The target is a DUF559 domain-containing protein from Microbacterium.

Target sequence: MADGRAQLPLESVTRYRLHQLGFATPTLQMPISAPGGGRFWMDIAVEEARTFIECDGLSKYRDAGLRGDRSVEDVVLDEKSREDWIRGVTGWRVVRVDSSDMRTLESAEARFRAFGLHPLRPARS

Starting nanobody, numbered sequentially rather than by an antibody scheme: QVQLVESGGGLVQAGGSLKVSCAASGRTFSINAMAWFRQAPGKEREFVSGISRRGNTEYADSVKGRFTISRDNTKNTVSLQMDSLKPEDTAVYYCAALRPGRAFSSNEDSFDYWGQGTQVTVSS

Computed backbone of the complex, before any changes:
Amino acid sequence: MADGRAQLPLESVTRYRLHQLGFATPTLQMPISAPGGGRFWMDIAVEEARTFIECDGLSKYRDAGLRGDRSVEDVVLDEKSREDWIRGVTGWRVVRVDSSDMRTLESAEARFRAFGLHPLRPARS
Amino acid sequence: QVQLVESGGGLVQAGGSLKVSCAASGRTFSINAMAWFRQAPGKEREFVSGISRRGNTEYADSVKGRFTISRDNTKNTVSLQMDSLKPEDTAVYYCAALRPGRAFSSNEDSFDYWGQGTQVTVSS
């Protein structure tokens, strides 16, 4: 093994699954204005479906929160507030995925279909 | 639960270059964006540059074109390459980090974690 653990970013796997399933090339890191003049960067914007995909689910924070780490609670609340803001100002859906969702084409398709996310044109190769 | 440690500060002549680095440790899953701020004697702390987890960068107008921020997510480090340094760049440089879900801005109140700073001195 090279350096032990070169992580394949979940974002890259997710983009690949979107491609396999026939979605148009998504916009990465779309900036959305935040309250107070800052900005959020959304991981993946699937414009044809008016859907943002965020590639880090909240589950890793839940384990730490179950151990009583109050900083995790603040992160979870901040993430929910950001998501609410994004939905409110854009009208777009926000879907969160983790690595298990993207592990196979079948699991990715099931995840996207559960949220009603499908391409305008079916995949053809 | 996150510790930020700056390094690489020092004394350099005007026109010279210097690189400062910041290493994050602890609960690094709590880190999203990272930034550099600086505080000169008798002045308020000001934003210098920031970088998101995915590599989106921002620069203060006073350093644009001279400073370059970069980030290594596998080592949880952020670096600031400072070229064409001026005496006005003399300051304590602070590393800062932002939790997930918070909006990125140049306002220091947006940042959750802070290092202790490293001195950069540019002699004329």

Every structure and effect reported here rests on computational prediction, not measurement.

## Variant 1: Arg99Gly and Gly101Asp

In the binder's CDR3, Arg99 forms salt bridges with target Asp74 and Asp78, while Gly101 grazes target Phe40, Asp78, Glu79 and Arg82. Grafting Arg99Gly and Gly101Asp onto the starting design, the initial baseline, greatly loosens its predicted grip. No reliable binding mode emerges. Removing a positive charge and adding a negative one probably suits this acidic helix poorly, although the two effects cannot be separated.

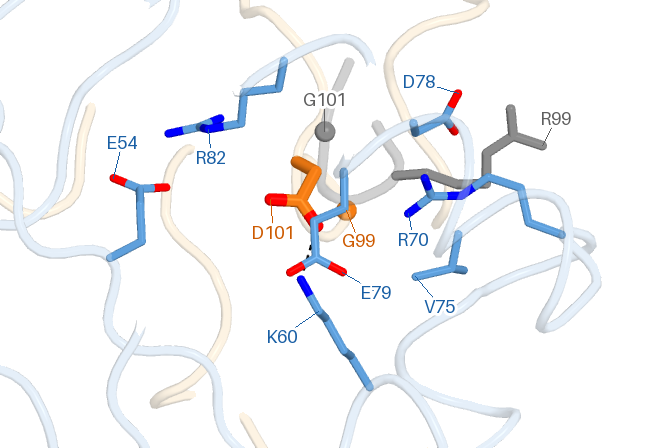
Arg99Gly and Gly101Asp near target Asp78, Glu79 and Arg82, with old side chains gray, new ones orange and target residues blue. Dashes in these pictures mark polar contacts in a single prediction; the text counts only contacts that most of the models share.

## Variant 2: Arg102Ile

Binder Arg102, in CDR3, rests against target Asp78. In terms of predicted binding, Arg102Ile is a large step backward from the baseline. The nanobody can no longer be placed with confidence, which suggests that a branched hydrocarbon cannot replace a long cationic side chain beside this carboxylate.

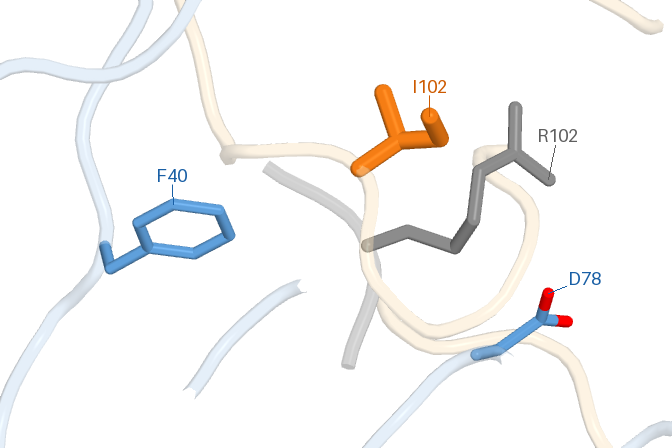
Arg102Ile with target Phe40 and Asp78.

## Variant 3: Ser52Ile

Binder Ser52, in CDR2, lies against target Trp41. In the presence of Ser52Ile, modelled binding appears diminished. Isoleucine meets the same tryptophan, so the contacts do not explain the loss; the site may have little room for extra bulk.

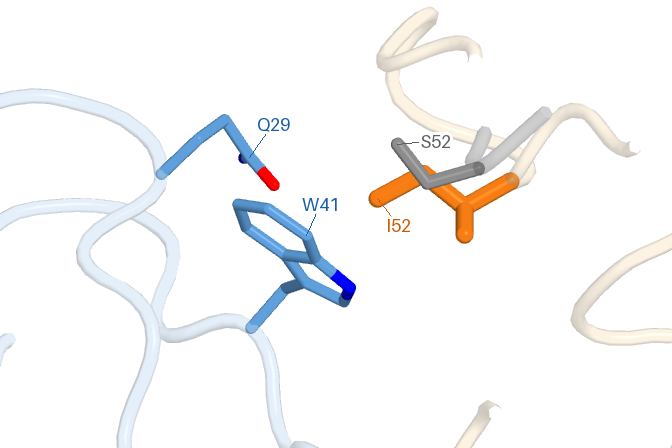
Ser52Ile with target Gln29 and Trp41.

## Variant 4: Phe29Trp

Binder Phe29, in CDR1, contacts target Tyr61 and Val72. Taken alone, the Phe29Trp variant is predicted to bind more tightly than the baseline, and it is carried forward. Tryptophan keeps both contacts and also reaches target Ala64 and Val75. Its larger ring probably covers this hydrophobic patch more fully.

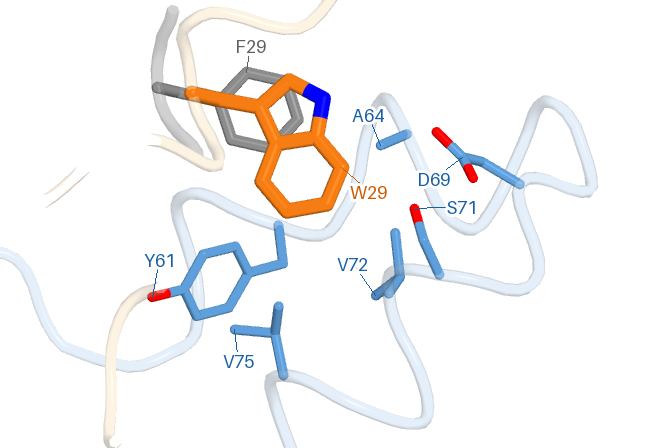
Phe29Trp with target Tyr61, Ala64, Val72 and Val75.

## Variant 5: Arg53Lys and Glu58Arg

In the binder's CDR2, Arg53 forms a salt bridge with target Asp56, and Glu58 forms one with target Arg39. The prediction for Arg53Lys with Glu58Arg: a much worse binder. The complex is too uncertain to assign new contacts. The charge reversal would plausibly repel target Arg39, but the lysine may also contribute.

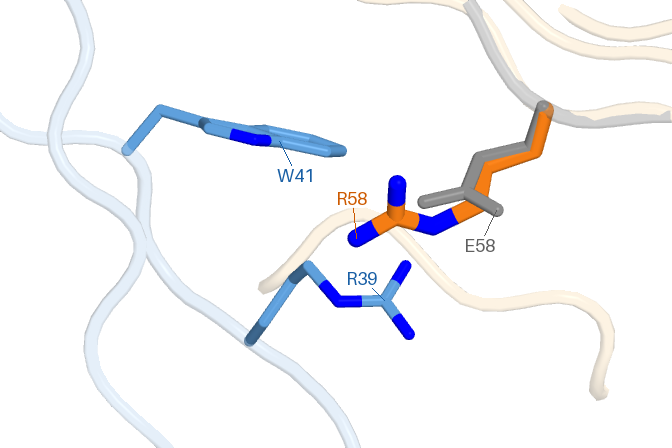
Glu58Arg with target Arg39 and Trp41, the variant superimposed on the baseline's pose.

## Variant 6: Arg53Lys and Phe104Val

Arg53Lys, at the binder's salt bridge to target Asp56, is now paired with Phe104Val in CDR3. Binder Phe104 leans on target Trp41 and shares a backbone hydrogen bond with target Arg39. Carrying both edits, the nanobody is expected to be a far weaker binder than the baseline.

Valine retains both contacts, but lysine loses the bridge while remaining near the like charge of target Lys60. Binder Ser52 and Glu58 also lose their contacts with target Trp41 and Arg39, respectively. The shorter reach of lysine is a plausible cause, though that edit is not isolated.

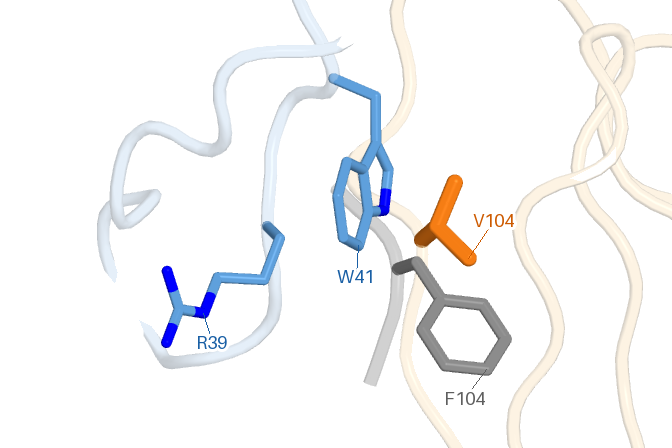
Phe104Val with target Arg39 and Trp41.

## Variant 7: Arg27Ser and Pro100Leu

Binder Arg27, in CDR1, lies against target Asp69 in a salt bridge and hydrogen-bonds to target Ser71. Binder Pro100, in CDR3, touches target Tyr61, Val75 and Glu79. Grafting Arg27Ser and Pro100Leu onto the baseline improves its predicted grip, and both edits are kept.

Serine hydrogen-bonds to target Asp69 and Ser71, and leucine contacts target Lys60 and Val75. Binder Trp29 now reaches target Ser71, and binder Gly101 gains a backbone hydrogen bond to target Glu79. Both loops may settle better against the helix, but neither edit can be credited alone.

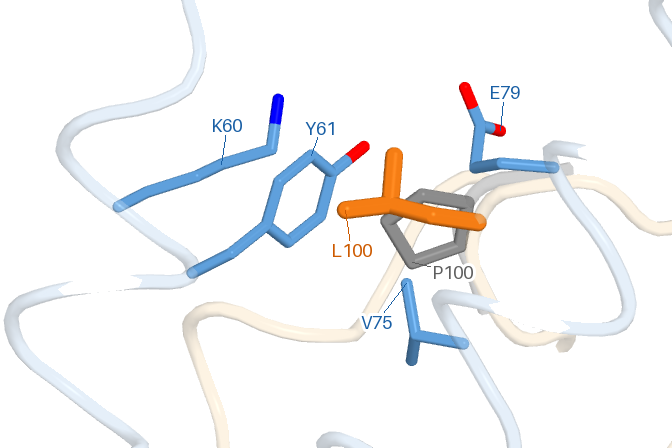
Pro100Leu with target Lys60, Tyr61, Val75 and Glu79.

## Variant 8: Glu58Tyr and Arg99Thr

Binder Glu58 and Arg99 form salt bridges with target Arg39 and Asp78, respectively. In terms of computed binding, Glu58Tyr with Arg99Thr is a major step backward from the baseline. No dependable arrangement of the complex is found, probably because neutral side chains remove charge pairing from two separate parts of the site.

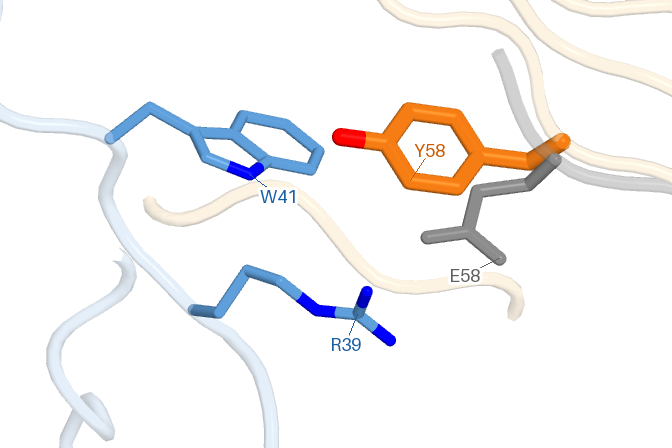
Glu58Tyr with target Arg39 and Trp41, the variant overlaid on the baseline's pose.

## Variant 9: Ser27His and Ser52Tyr

Binder Ser27 hydrogen-bonds to target Asp69 and Ser71, and binder Ser52 touches target Trp41. In the presence of Ser27His and Ser52Tyr, predicted binding appears reduced.

Both new rings keep those partners, and CDR3 gains contacts with target Tyr61 and Val75. However, binder Trp29 loses its hydrogen bond to target Asp69 and its packing against target Asp69 and Ser71. Histidine, now pressed against that aspartate, may displace the tryptophan, and bulk at binder position 52 may again be costly.

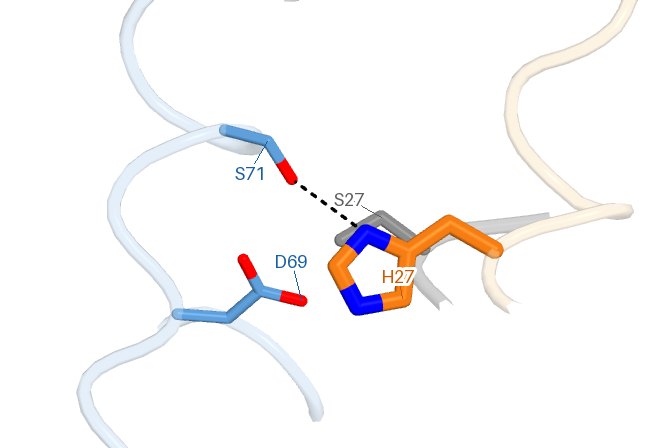
Ser27His with target Asp69 and Ser71.

## Variant 10: Ser27Ala and Phe104Tyr

These edits replace binder Ser27, hydrogen-bonded to target Asp69 and Ser71, and binder Phe104, which meets target Trp41 and the Arg39 backbone. The variant with Ser27Ala and Phe104Tyr is predicted to bind about as tightly as the baseline, and it is not adopted.

Alanine only brushes the serine's partners. Tyrosine keeps the backbone bond but leans on target Arg39 instead of Trp41. Binder Arg99 gains contact with target Val75, while binder Trp29 leaves target Ser71 and binder Asn56 loses a hydrogen bond to target Gln29. Either the serine's bonds matter little, or gains and losses cancel.

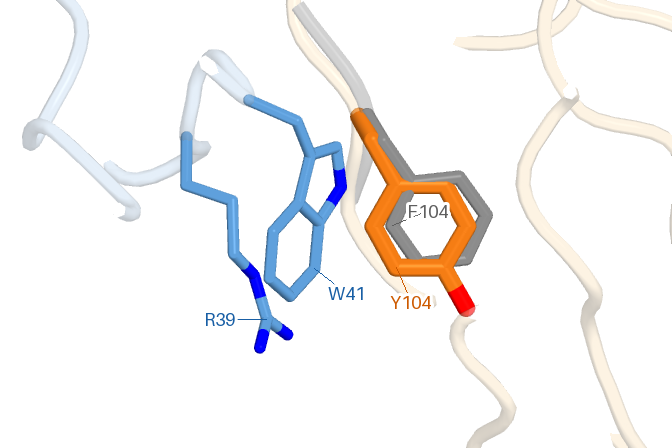
Phe104Tyr with target Arg39 and Trp41.

## Variant 11: Ser30Arg and Arg99Lys

Binder Ser30, in CDR1, scarcely reaches target Val75, and binder Arg99 pairs with target Asp78. Carrying Ser30Arg and Arg99Lys, the nanobody is expected to be a weaker binder than the baseline.

Lysine preserves the salt bridge, and the new arginine contacts target Val75 and Ser71, hydrogen-bonding to the latter. Binder Ser27 and Trp29 both lose their hold on that serine. The added contacts may thus come at the expense of existing ones, and lysine may be an imperfect substitute.

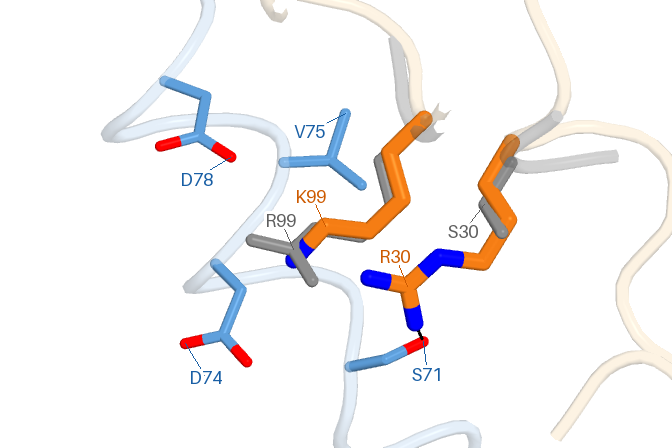
Ser30Arg and Arg99Lys with target Ser71, Asp74, Val75 and Asp78.

## Variant 12: Arg99Leu and Arg102Pro

Binder Arg99 and Arg102 both engage target Asp78, through a salt bridge and packing, respectively. The prediction for Arg99Leu with Arg102Pro: a far worse binder. Its position on the target is uncertain. Losing both positive charges beside the acidic helix is a likely cause, and proline may also distort CDR3.

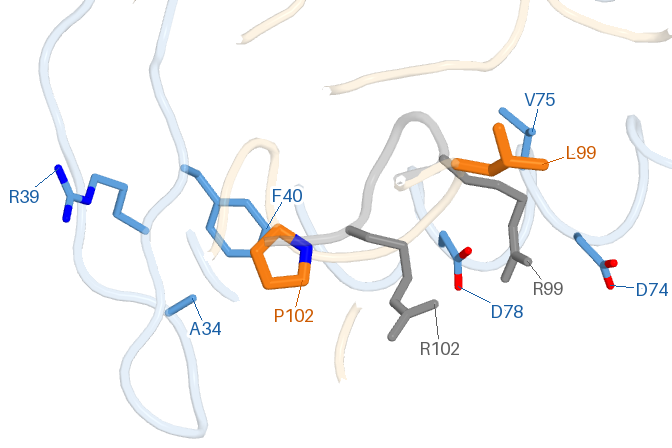
Arg99Leu and Arg102Pro with target Phe40, Asp74, Val75 and Asp78, the variant placed in the baseline's pose.

## Variant 13: Ala103Met

Binder Ala103, in CDR3, sits against Gly38 and Phe40 on a target strand. Grafting Ala103Met onto the baseline loosens its modelled grip. Methionine keeps target Phe40 but trades Gly38 for Ala34 and Pro35, while binder Leu100 parts from target Lys60. The longer side chain may prevent the loop from lying close to the strand.

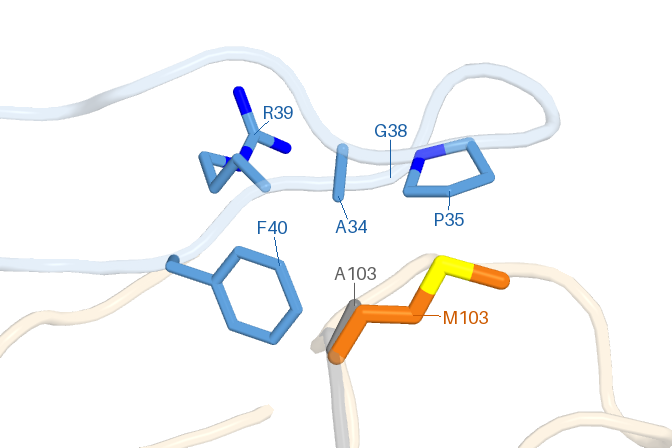
Ala103Met with target Ala34, Pro35, Gly38 and Phe40.

## Variant 14: Asn56Leu and Ser106Gln

Binder Asn56, in CDR2, hydrogen-bonds to target Gln29 and touches target Trp41; binder Ser106, in CDR3, has no consistent target partner. In terms of predicted binding, Asn56Leu with Ser106Gln is an improvement over the baseline, and both edits are carried forward.

Leucine lies against target Gln29 and Trp41, while the new glutamine also lacks a steady partner. Binder Arg99 gains contact with target Val75, and binder Leu100 leaves target Lys60. Hydrophobic packing on the tryptophan is the likelier source of the gain, though an indirect effect of Ser106Gln remains possible.

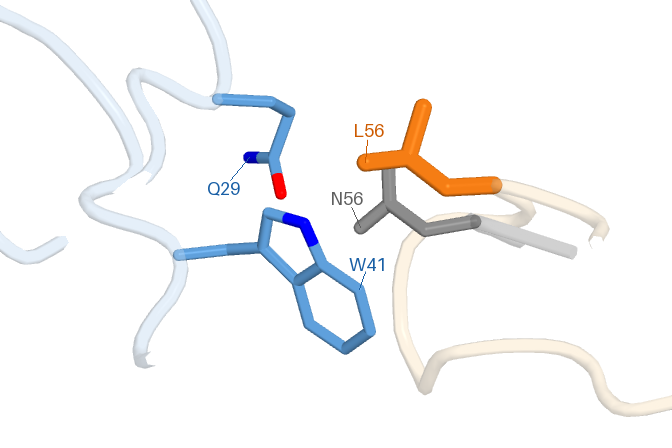
Asn56Leu with target Gln29 and Trp41.

## Variant 15: Arg102Lys and Phe104Gly

In this baseline, binder Arg102 forms a salt bridge with target Asp78. Binder Phe104 rests on target Arg39 and Trp41 and bonds to the backbone of the former. In the presence of Arg102Lys and Phe104Gly, computed binding appears diminished.

Lysine only skims target Phe40 and Asp78, and glycine retains just the backbone bond. Binder Ala103 gains contact with target Gly38, but binder Ser52 loses target Trp41. Both the missing bridge and the missing ring may contribute.

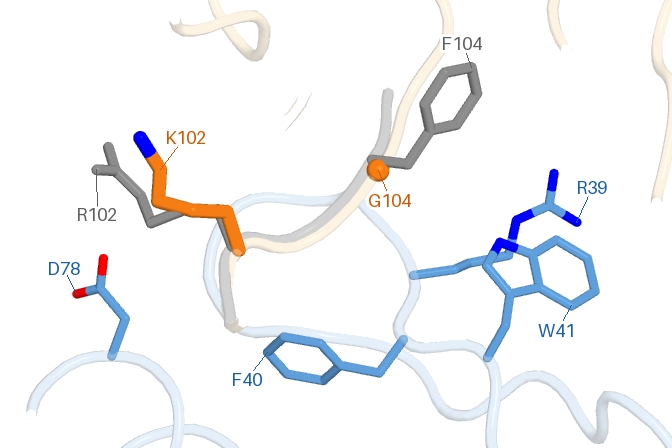
Arg102Lys and Phe104Gly with target Arg39, Phe40, Trp41 and Asp78.

## Variant 16: Arg54Ser and Arg99Phe

Binder Arg54, in CDR2, touches target Gln29, forms a salt bridge with target Asp43 and hydrogen-bonds to the backbone of target Cys55. Binder Arg99 engages target Val75 and Asp78. The variant with Arg54Ser and Arg99Phe is predicted to bind far less tightly than the baseline.

Serine reaches only target Gln29, with a hydrogen bond, and phenylalanine lies against target Ser71. Binder Ser27 loses its bond to target Ser71, and binder Trp29 its packing against target Asp69. The lost salt bridges probably account for much of the decline.

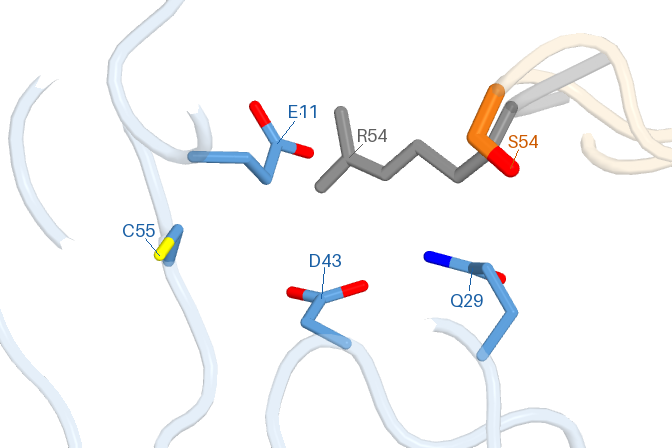
Arg54Ser with target Glu11, Gln29, Asp43 and Cys55.

## Overall design and target preferences

The best design carries Arg27Ser, Phe29Trp, Asn56Leu, Pro100Leu and Ser106Gln. Its interface is confidently modelled, and it is predicted to bind far better than the starting nanobody.

Final sequence: QVQLVESGGGLVQAGGSLKVSCAASGSTWSINAMAWFRQAPGKEREFVSGISRRGLTEYADSVKGRFTISRDNTKNTVSLQMDSLKPEDTAVYYCAALRLGRAFSQNEDSFDYWGQGTQVTVSS

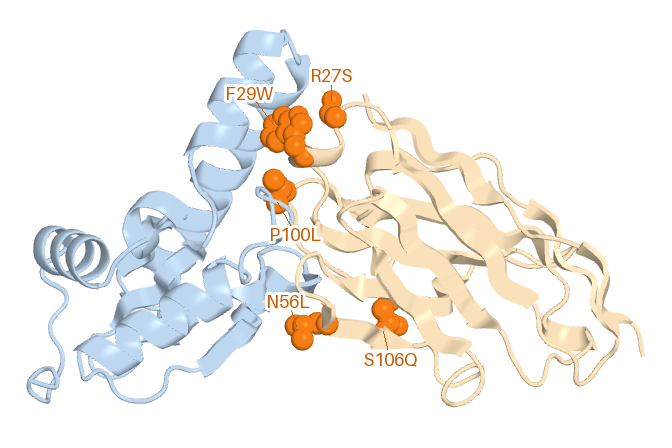
The final complex, with the target pale blue, the binder pale orange and side chains that differ from the start as orange spheres.

The predictions favor a binder that matches the target's charges. Binder Arg53 and Arg54 pair with target Asp56 and Asp43, binder Arg99 and Arg102 with target Asp78, and binder Glu58 with target Arg39. Of these, only Arg102 is edited alone, so support for the others comes from paired edits.

Around those charges, the predictions favor tryptophan at binder position 29, against target Tyr61, Ala64, Val72 and Val75. Paired edits also support leucine at binder positions 56 and 100, a small residue at 27 and an aromatic ring at 104. They argue against bulk at binder positions 52 and 103, and against neutralizing or reversing the paired charges. Less certainly, they disfavor an acidic residue at binder position 101 and lysine in place of the interface arginines.